# Nanobody Recognition of a DUF4031 Domain: A Case Study

The target is a DUF4031 domain-containing protein from Propionibacteriales, shown here as a sequence that may be one domain of it. The binder is a nanobody, a single antibody domain that recognizes its target mainly through three loops, CDR1, CDR2 and CDR3. Residues are numbered sequentially along each chain as shown.

Target: MTVYVDDYRTEARVGHLTARWSHLMADSVAELVAFAGRLGLQPAWLQDKPGGVHFDVTDPTRTEAIRLGAVPIRCRSEEWRRVVDEARQQHSGPRRPRRYPVEPG
Starting nanobody: EVQLVESGGGLVQPGGSLRLSCTASGMIIQLLSTGWYRQAPGNQRELAATISSDGSTNYADSVKGRFTISRDKNTVYLQMNSLKPEDTAVYYCHLVVPYSPSSGATYWGQGTQVTVSS

This is the structural model for those sequences.
Amino acid sequence: MTVYVDDYRTEARVGHLTARWSHLMADSVAELVAFAGRLGLQPAWLQDKPGGVHFDVTDPTRTEAIRLGAVPIRCRSEEWRRVVDEARQQHSGPRRPRRYPVEPG
Amino acid sequence: EVQLVESGGGLVQPGGSLRLSCTASGMIIQLLSTGWYRQAPGNQRELAATISSDGSTNYADSVKGRFTISRDKNTVYLQMNSLKPEDTAVYYCHLVVPYSPSSGATYWGQGTQVTVSS
Repeated sequence: MTVYVDDYRTEARVGHLTARWSHLMADSVAELVAFAGRLGLQPAWLQDKPGGVHFDVTDPTRTEAIRLGAVPIRCRSEEWRRVVDEARQQHSGPRRPRRYPVEPG
Repeated sequence: EVQLVESGGGLVQPGGSLRLSCTASGMIIQLLSTGWYRQAPGNQRELAATISSDGSTNYADSVKGRFTISRDKNTVYLQMNSLKPEDTAVYYCHLVVPYSPSSGATYWGQGTQVTVSS
């Protein structure tokens, strides 16, 4: 049972301030929420999106996640694609029509 | 849940000093900005001072040179020197905690009274 954090680290502006953001994902929503709680992230901040269930984390939070045992994964790697595909399957919203999970783009 | 504990307010004579403190609950949080707003009776809440995660500071013109904001981990301090009756207000601790690139939470303390009078 594993929690992952990618290296997206993309800048976004919040007001006049800037932060770099990555994605925290896991093998299940329950694991993700439990791990995020250890980081001080609130359950209500969970991003339940068709693109994959995740938390958005800033660079300092990413560093702490790795210290606590999250596995760093490189964006666009094979492992990243498998983790993102799993995160997409965790989405609770409507899915029409259903995708076949092993078909590459 | 994020909780804020404020302290340091009170009654002081003009020219005096006070030091406010505000401690966020003892969790690691995605803090972008923290600081103090104030509200005098009959007025709107206004910025007094903020400090960003990169250490940069912002002060209202009315307090520049007299107030100093600083942060140590989960605690933010406001050192208020050369206090004037016009500084009388309820001072509120304020946190900006983004939780996605486009969304964030803002947290306010319950306020601490600062009264400057002869």

In this document, structures and binding effects alike are inferred by computation, not observed. Whether any of these designs really binds is unknown.

In the starting model, all three loops meet the target. From CDR1, the binder's Met27 rests on the target's Gly40, and Leu32 fits against Val14 and Leu17. Between them, Gln30 touches Leu41, Val57, Thr58 and Thr61 and hydrogen-bonds to Thr61 and to the backbone of Asp56 and Thr58. CDR2 adds Ser52, against Leu17. In CDR3, Val97 and Tyr99 lie on Trp45, Pro98 on Val14 and Trp21, Ser100 on Asp56, and Pro101 on both Trp21 and Asp56. The surface is thus largely nonpolar, with two exposed tryptophans, and has a polar edge around Asp56 and Thr58. This design is the first baseline, and each variant below is compared with the baseline of its moment.

Variant 1. Ser100→Gly trims a CDR3 side chain that rests on the target's Asp56. The variant matches the baseline in silico, and the baseline stands. Gly100 keeps only slight contact with Val14, Trp21 and Asp56, which suggests that the serine side chain adds little here.

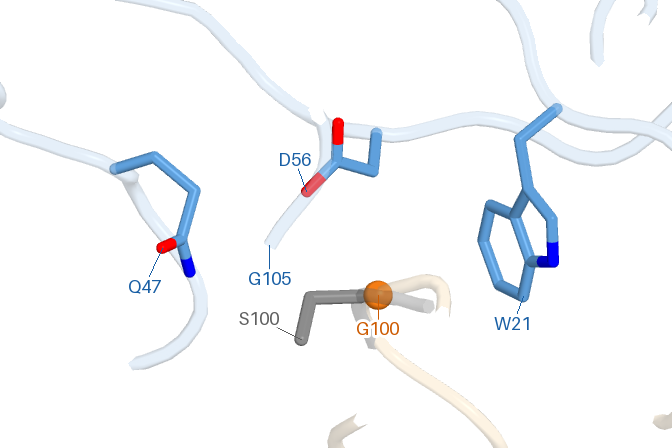
Close-up of Ser100→Gly, with the old side chain gray, the new residue orange and the target's Trp21, Gln47, Asp56 and Gly105 blue. Throughout, dashed lines are the polar contacts of just the one model drawn; only those that persist from model to model count as bonds in the text.

Variant 2. Ile28→His/Tyr107→Ile changes CDR1 and the far end of CDR3 together. Ile28 lightly touches the target's Leu39, Gly40 and Glu64, while Tyr107 grazes Trp45. The pair is a poorer predicted binder, so the baseline is kept. Neither new residue can be placed reliably, and the two effects cannot be separated. One possible factor is that histidine is more polar than the isoleucine it replaces.

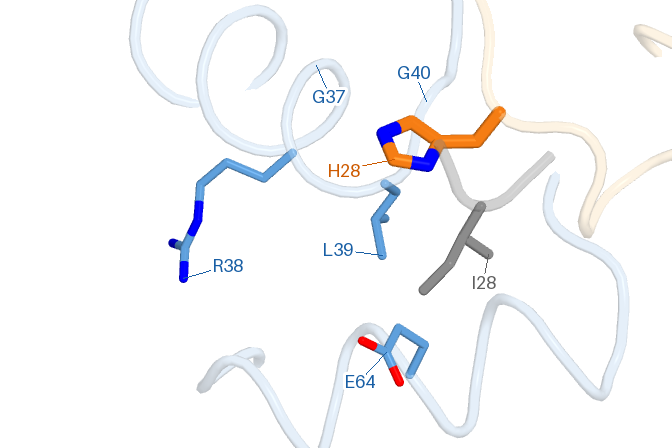
Close-up of Ile28→His, with the target's Gly37, Arg38, Leu39, Gly40 and Glu64.

Variant 3. Ser100→Asn returns to the CDR3 residue beside Asp56, this time with a larger polar side chain. In silico it performs on a par with the baseline, which is retained. Asn100 still rests on Asp56. Extra size and an amide group seem to bring no new contact of value.

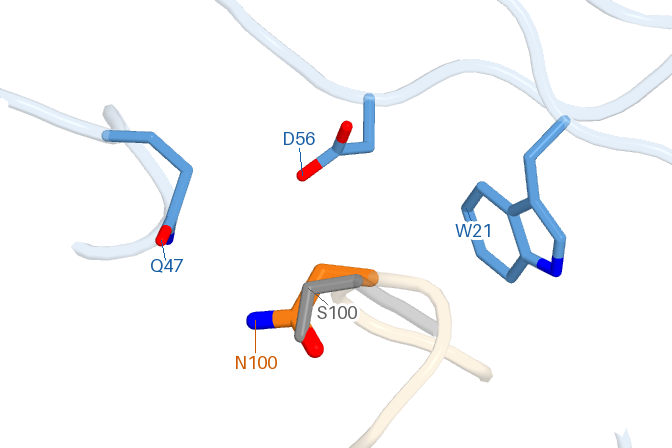
Close-up of Ser100→Asn, with the target's Trp21, Gln47 and Asp56.

Variant 4. Tyr99→Trp exchanges one aromatic CDR3 residue for a larger one, at a position that lies against the target's Trp45. Predicted binding is unchanged, and the baseline remains. Trp99 also lies on Trp45, but Gln30 in CDR1 loses its contact with Thr61. Both rings suit an aromatic neighbor, which may be why the swap is neutral.

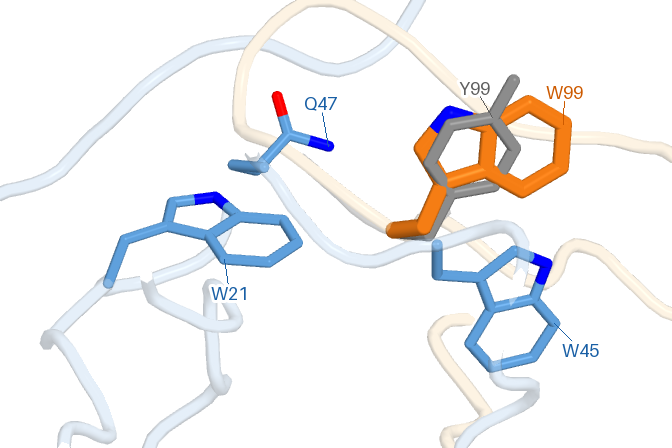
Close-up of Tyr99→Trp, with the target's Trp21, Trp45 and Gln47.

Variant 5. Ser52→Met puts a long nonpolar side chain in CDR2, where the small serine meets the target's Leu17. The variant ranks level with the baseline, which is not replaced. Met52 stays on Leu17, as nonpolar chemistry would allow, but Met27 gives up its contact with Gly40, a possible offset.

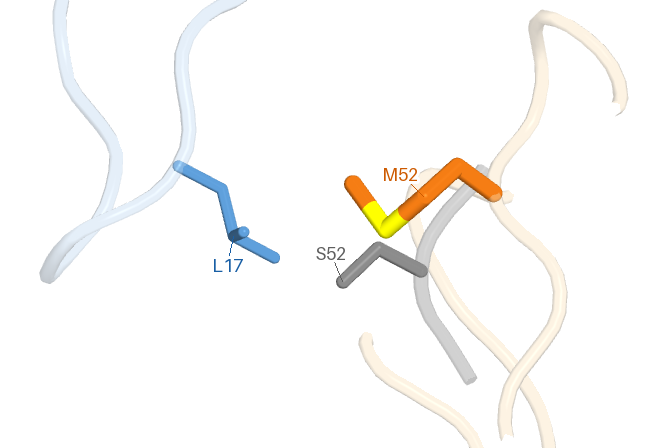
Close-up of Ser52→Met, with the target's Leu17.

Variant 6. Tyr99→Ile/Pro101→Met alters two CDR3 positions, Tyr99 on the target's Trp45 and Pro101 on Trp21 and Asp56. The double variant is neither better nor poorer as a predicted binder, and the baseline holds. Ile99 keeps Trp45. Met101 keeps Trp21 and Asp56, adds Tyr8, and hydrogen-bonds to Asp56 through its own backbone, while Gln30 loses Val57. Nonpolar side chains appear tolerable at both positions, at least in this combination.

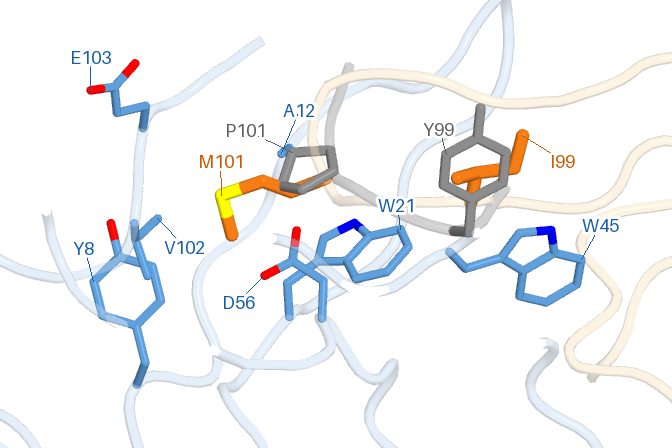
Close-up of Tyr99→Ile/Pro101→Met, with the target's Tyr8, Ala12, Trp21, Trp45, Asp56, Val102 and Glu103.

Variant 7. Leu32→Ser/Ser100→Leu makes CDR1 more polar and CDR3 more nonpolar. Leu32 sits against the target's Val14 and Leu17, and Ser100 against Asp56. The pair underperforms in silico, leaving the baseline in place. The model gives neither residue a dependable position. Both swaps set side chain and surroundings at odds, polar serine near nonpolar residues and leucine near a charged one, but their shares remain unknown.

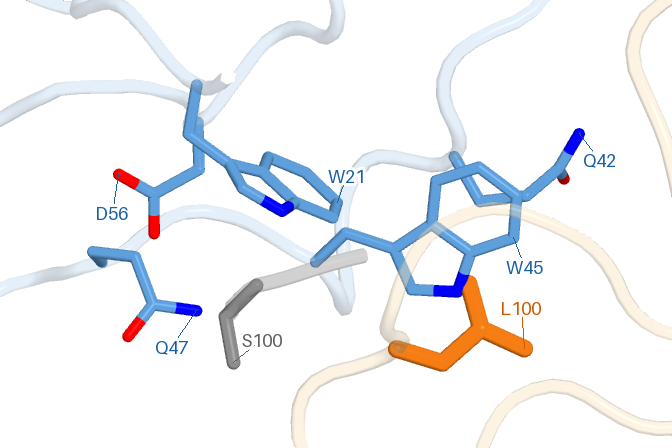
Close-up of Ser100→Leu, with the variant laid onto the earlier design's pose beside the target's Trp21, Gln42, Trp45, Gln47 and Asp56.

Variant 8. Ser100→Thr keeps the hydroxyl group at this CDR3 position and adds a methyl group, again beside the target's Asp56. It outperforms the baseline in silico and becomes the new baseline. Thr100 touches Gln47 as well as Asp56, although Gln30 loses Thr61. The small gain in size, without loss of polarity, may explain the wider contact.

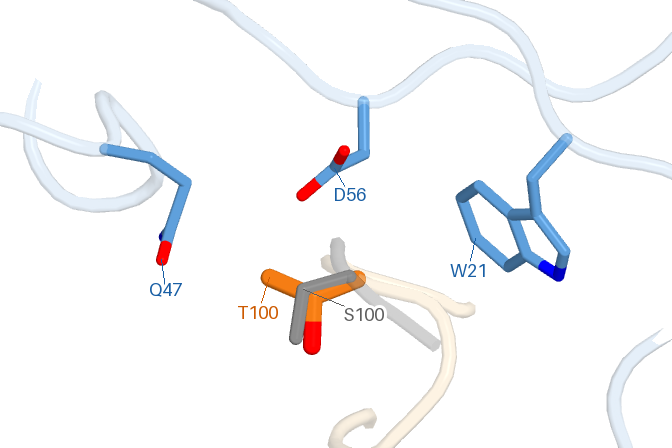
Close-up of Ser100→Thr, with the target's Trp21, Gln47 and Asp56.

Variant 9. Ser33→Arg introduces a long, positively charged side chain at the end of CDR1, where serine only brushes the target's Leu17. The result is a poorer predicted binder, and the baseline with Thr100 stays. Arg33 actually makes fuller contact with Leu17. A charged group beside a nonpolar leucine is probably a poor exchange.

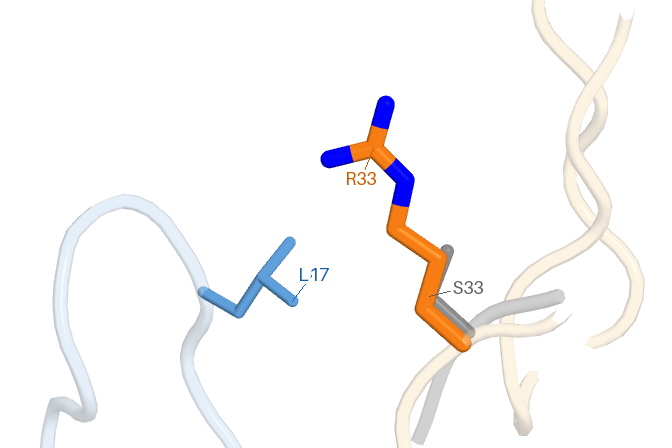
Close-up of Ser33→Arg, with the target's Leu17.

Variant 10. Val97→Ile adds one carbon to a nonpolar CDR3 side chain that rests on the target's Trp45. Predicted binding holds steady, so the baseline does not change. Ile97 makes the same contact, consistent with two similar nonpolar side chains serving equally well.

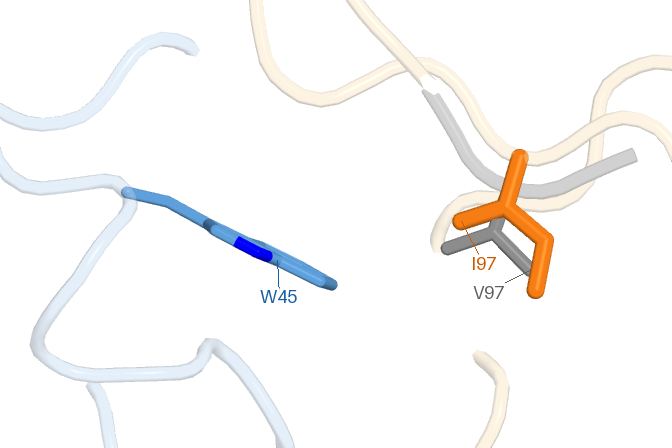
Close-up of Val97→Ile, with the target's Trp45.

Variant 11. Leu32→Gly/Asp54→Tyr removes a CDR1 side chain and places an aromatic one in CDR2. In the current baseline Leu32 touches the target's Val14, Leu17 and Ala19, while Asp54 has no steady partner. This is a far poorer predicted binder, and the baseline is untouched. Neither new residue settles into a trustworthy position. Losing leucine's nonpolar bulk is a plausible contributor, though the tyrosine cannot be ruled out.

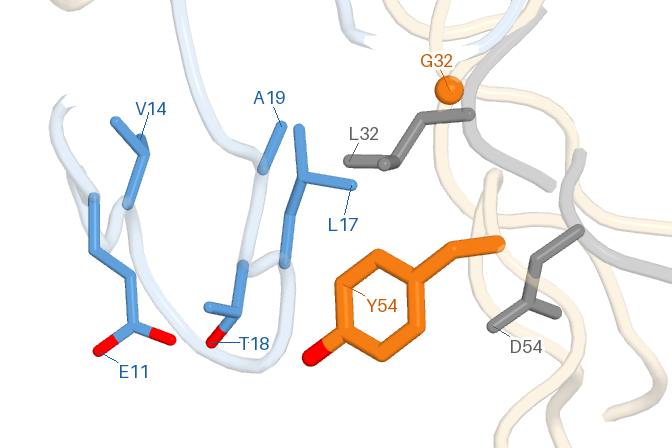
Close-up of Leu32→Gly/Asp54→Tyr, with the target's Glu11, Val14, Leu17, Thr18 and Ala19.

Variant 12. Val97→Thr replaces a nonpolar CDR3 side chain on the target's Trp45 with a polar one of similar size. The variant underperforms in silico, and valine stays in the baseline. Thr97 has no reliably modelled position. Since isoleucine is neutral here, the added polarity is the likelier problem.

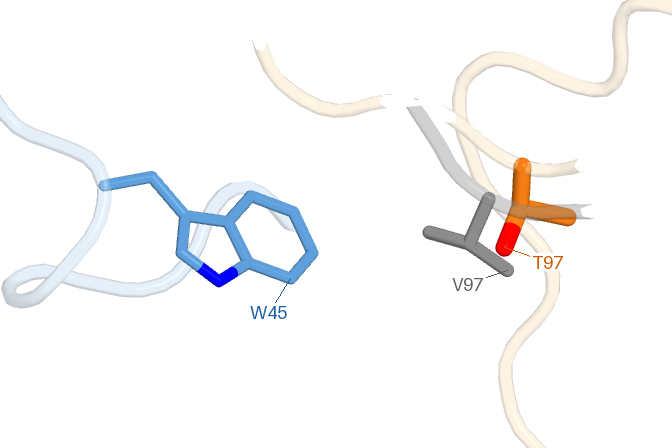
Close-up of Val97→Thr, with the target's Trp45.

Variant 13. Leu32→Met tests a more flexible nonpolar side chain in CDR1, against the target's Val14, Leu17 and Ala19. It is a poorer predicted binder, and the baseline keeps its leucine. The placement of Met32 is uncertain. Polarity can hardly be the reason, so leucine's particular shape may matter, but the contacts do not settle it.

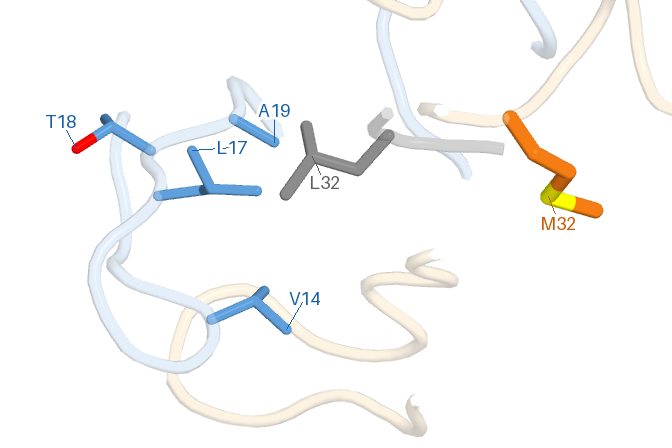
Close-up of Leu32→Met, with the variant laid onto the earlier design's pose beside the target's Val14, Leu17, Thr18 and Ala19.

Variant 14. Pro98→Leu exchanges a rigid CDR3 residue for a flexible, larger nonpolar one, at a position touching the target's Val14 and Trp21. The swap yields a better predicted binder, and Leu98 joins Thr100 in the baseline. Leu98 meets the same two residues, but the whole pose shifts: Met27 gains Leu39, Ile29 gains Gly40 and Leu41, and Gln30 loses Leu41. The added nonpolar contact in CDR1 may account for the gain.

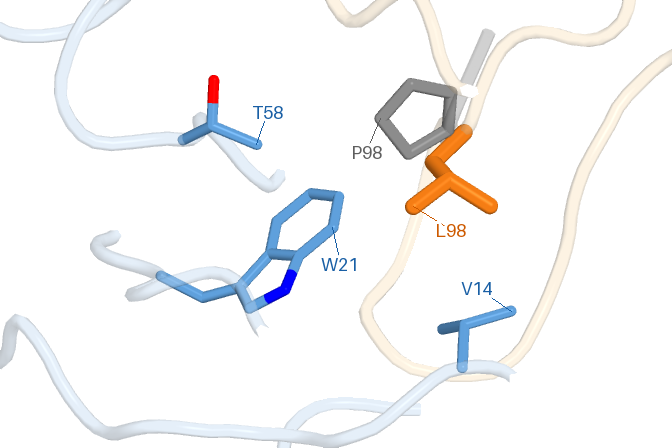
Close-up of Pro98→Leu, with the target's Val14, Trp21 and Thr58.

Variant 15. Leu32→Glu/Pro101→Ile puts a negative charge in CDR1 and a branched nonpolar side chain in CDR3. Leu32 now touches the target's Leu17, and Pro101 touches Trp21 and Asp56. The pair underperforms in silico, and the baseline persists. Glu32 turns to Thr58, with contact and a hydrogen bond. Ile101 keeps its partners, adds Ala12, and hydrogen-bonds to Asp56 through its backbone. Gln30 gains Leu41, Ser33 and Val96 gain Leu17, and Met27 loses Leu39. A charge replacing a nonpolar side chain may outweigh these gains, but the pair does not prove it.

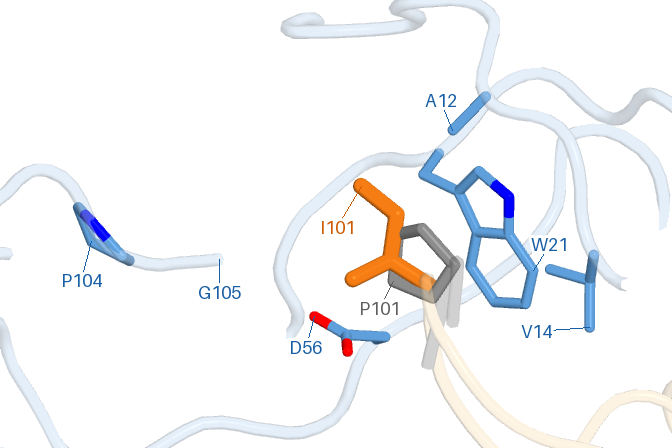
Close-up of Pro101→Ile, with the target's Ala12, Val14, Trp21, Asp56, Pro104 and Gly105.

Variant 16. Tyr99→Pro/Pro101→Arg reworks the CDR3 residues that lie on the target's Trp45 and on Trp21 and Asp56, respectively. Together they make a poorer predicted binder, so neither is adopted. Pro99 still touches Trp45. Arg101 stays on Trp21, hydrogen-bonds to His23, and reaches Asp56 through a backbone hydrogen bond, while Thr100 loses Asp56. That loss may contribute, but the contacts do not fully explain the result.

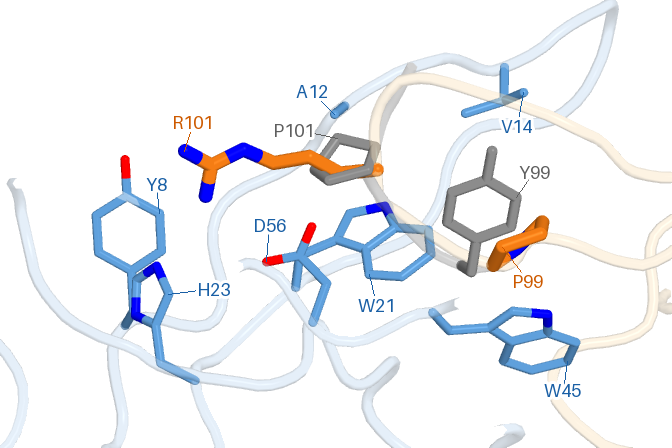
Close-up of Tyr99→Pro/Pro101→Arg, with the target's Tyr8, Ala12, Val14, Trp21, His23, Trp45 and Asp56.

Variant 17. Gly104→Arg/Tyr107→Thr changes the far end of CDR3. Gly104 has no steady contact with the target, and Tyr107 only skims Gln42 and Trp45. The double variant outperforms the baseline in silico and takes its place. Arg104 lightly touches Val14, and Thr107 has no lasting contact. Nearby Ala105 now rests on Trp45, while Leu32 gives up Leu17. The new nonpolar contact at Ala105 may help, but the contribution of each swap is unresolved.

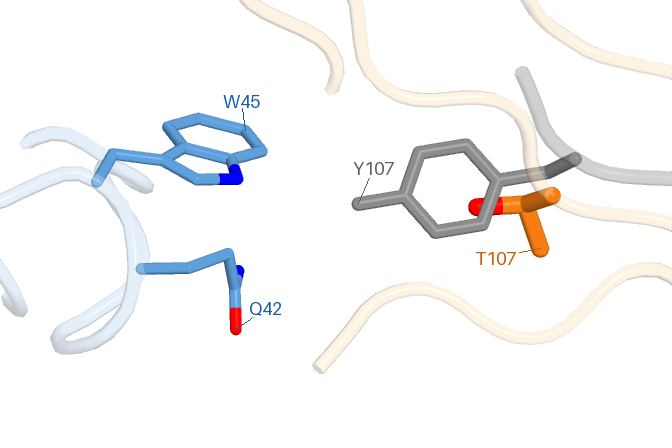
Close-up of Tyr107→Thr, with the target's Gln42 and Trp45.

The best design overall is this one, which carries Pro98→Leu, Ser100→Thr, Gly104→Arg and Tyr107→Thr. It is a far better predicted binder than the starting nanobody, and its interface is modelled with confidence.

Final nanobody: EVQLVESGGGLVQPGGSLRLSCTASGMIIQLLSTGWYRQAPGNQRELAATISSDGSTNYADSVKGRFTISRDKNTVYLQMNSLKPEDTAVYYCHLVVLYTPSSRATTWGQGTQVTVSS

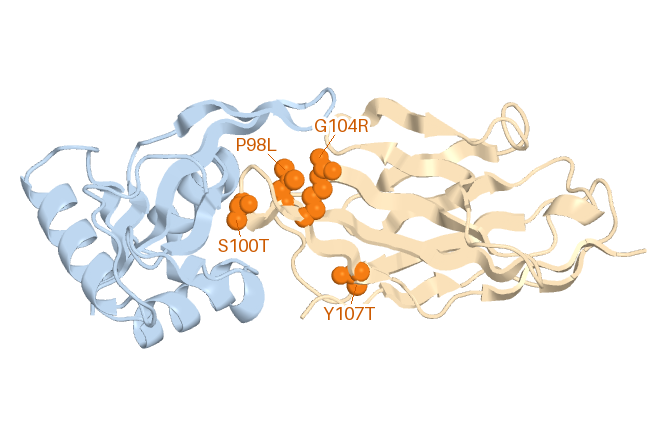
The whole final complex, with the target pale blue, the binder pale orange and the side chains that differ from the start shown as orange spheres.

What does this target want from a binder? Above all, the predictions favor nonpolar side chains over its nonpolar surface. Leucine is the best choice tested at position 32, near Val14 and Leu17: methionine alone is poorer, and serine, glycine and glutamate each appear in poorer pairs. Position 97, on Trp45, accepts valine or isoleucine but not threonine. Position 98, on Val14 and Trp21, favors leucine over proline. At 99, also on Trp45, tyrosine and tryptophan are equivalent, and isoleucine is tolerated alongside Met101.

The polar edge asks for something different. Threonine is favored at position 100, beside Gln47 and Asp56, whereas glycine and asparagine merely equal serine. Gln30, never varied, hydrogen-bonds to Thr61 and the backbone of Thr58 in the final model, and Asp54 and Ser56 hydrogen-bond to His16. These look worth keeping.

The clearest things to avoid are arginine at 33 and polarity at 97. Charge at 32 is also suspect, though tested only in a pair. Proline remains the choice at 101, but its alternatives were tried only in pairs, so its importance is open. The gain from Arg104 and Thr107 likewise belongs to the two together.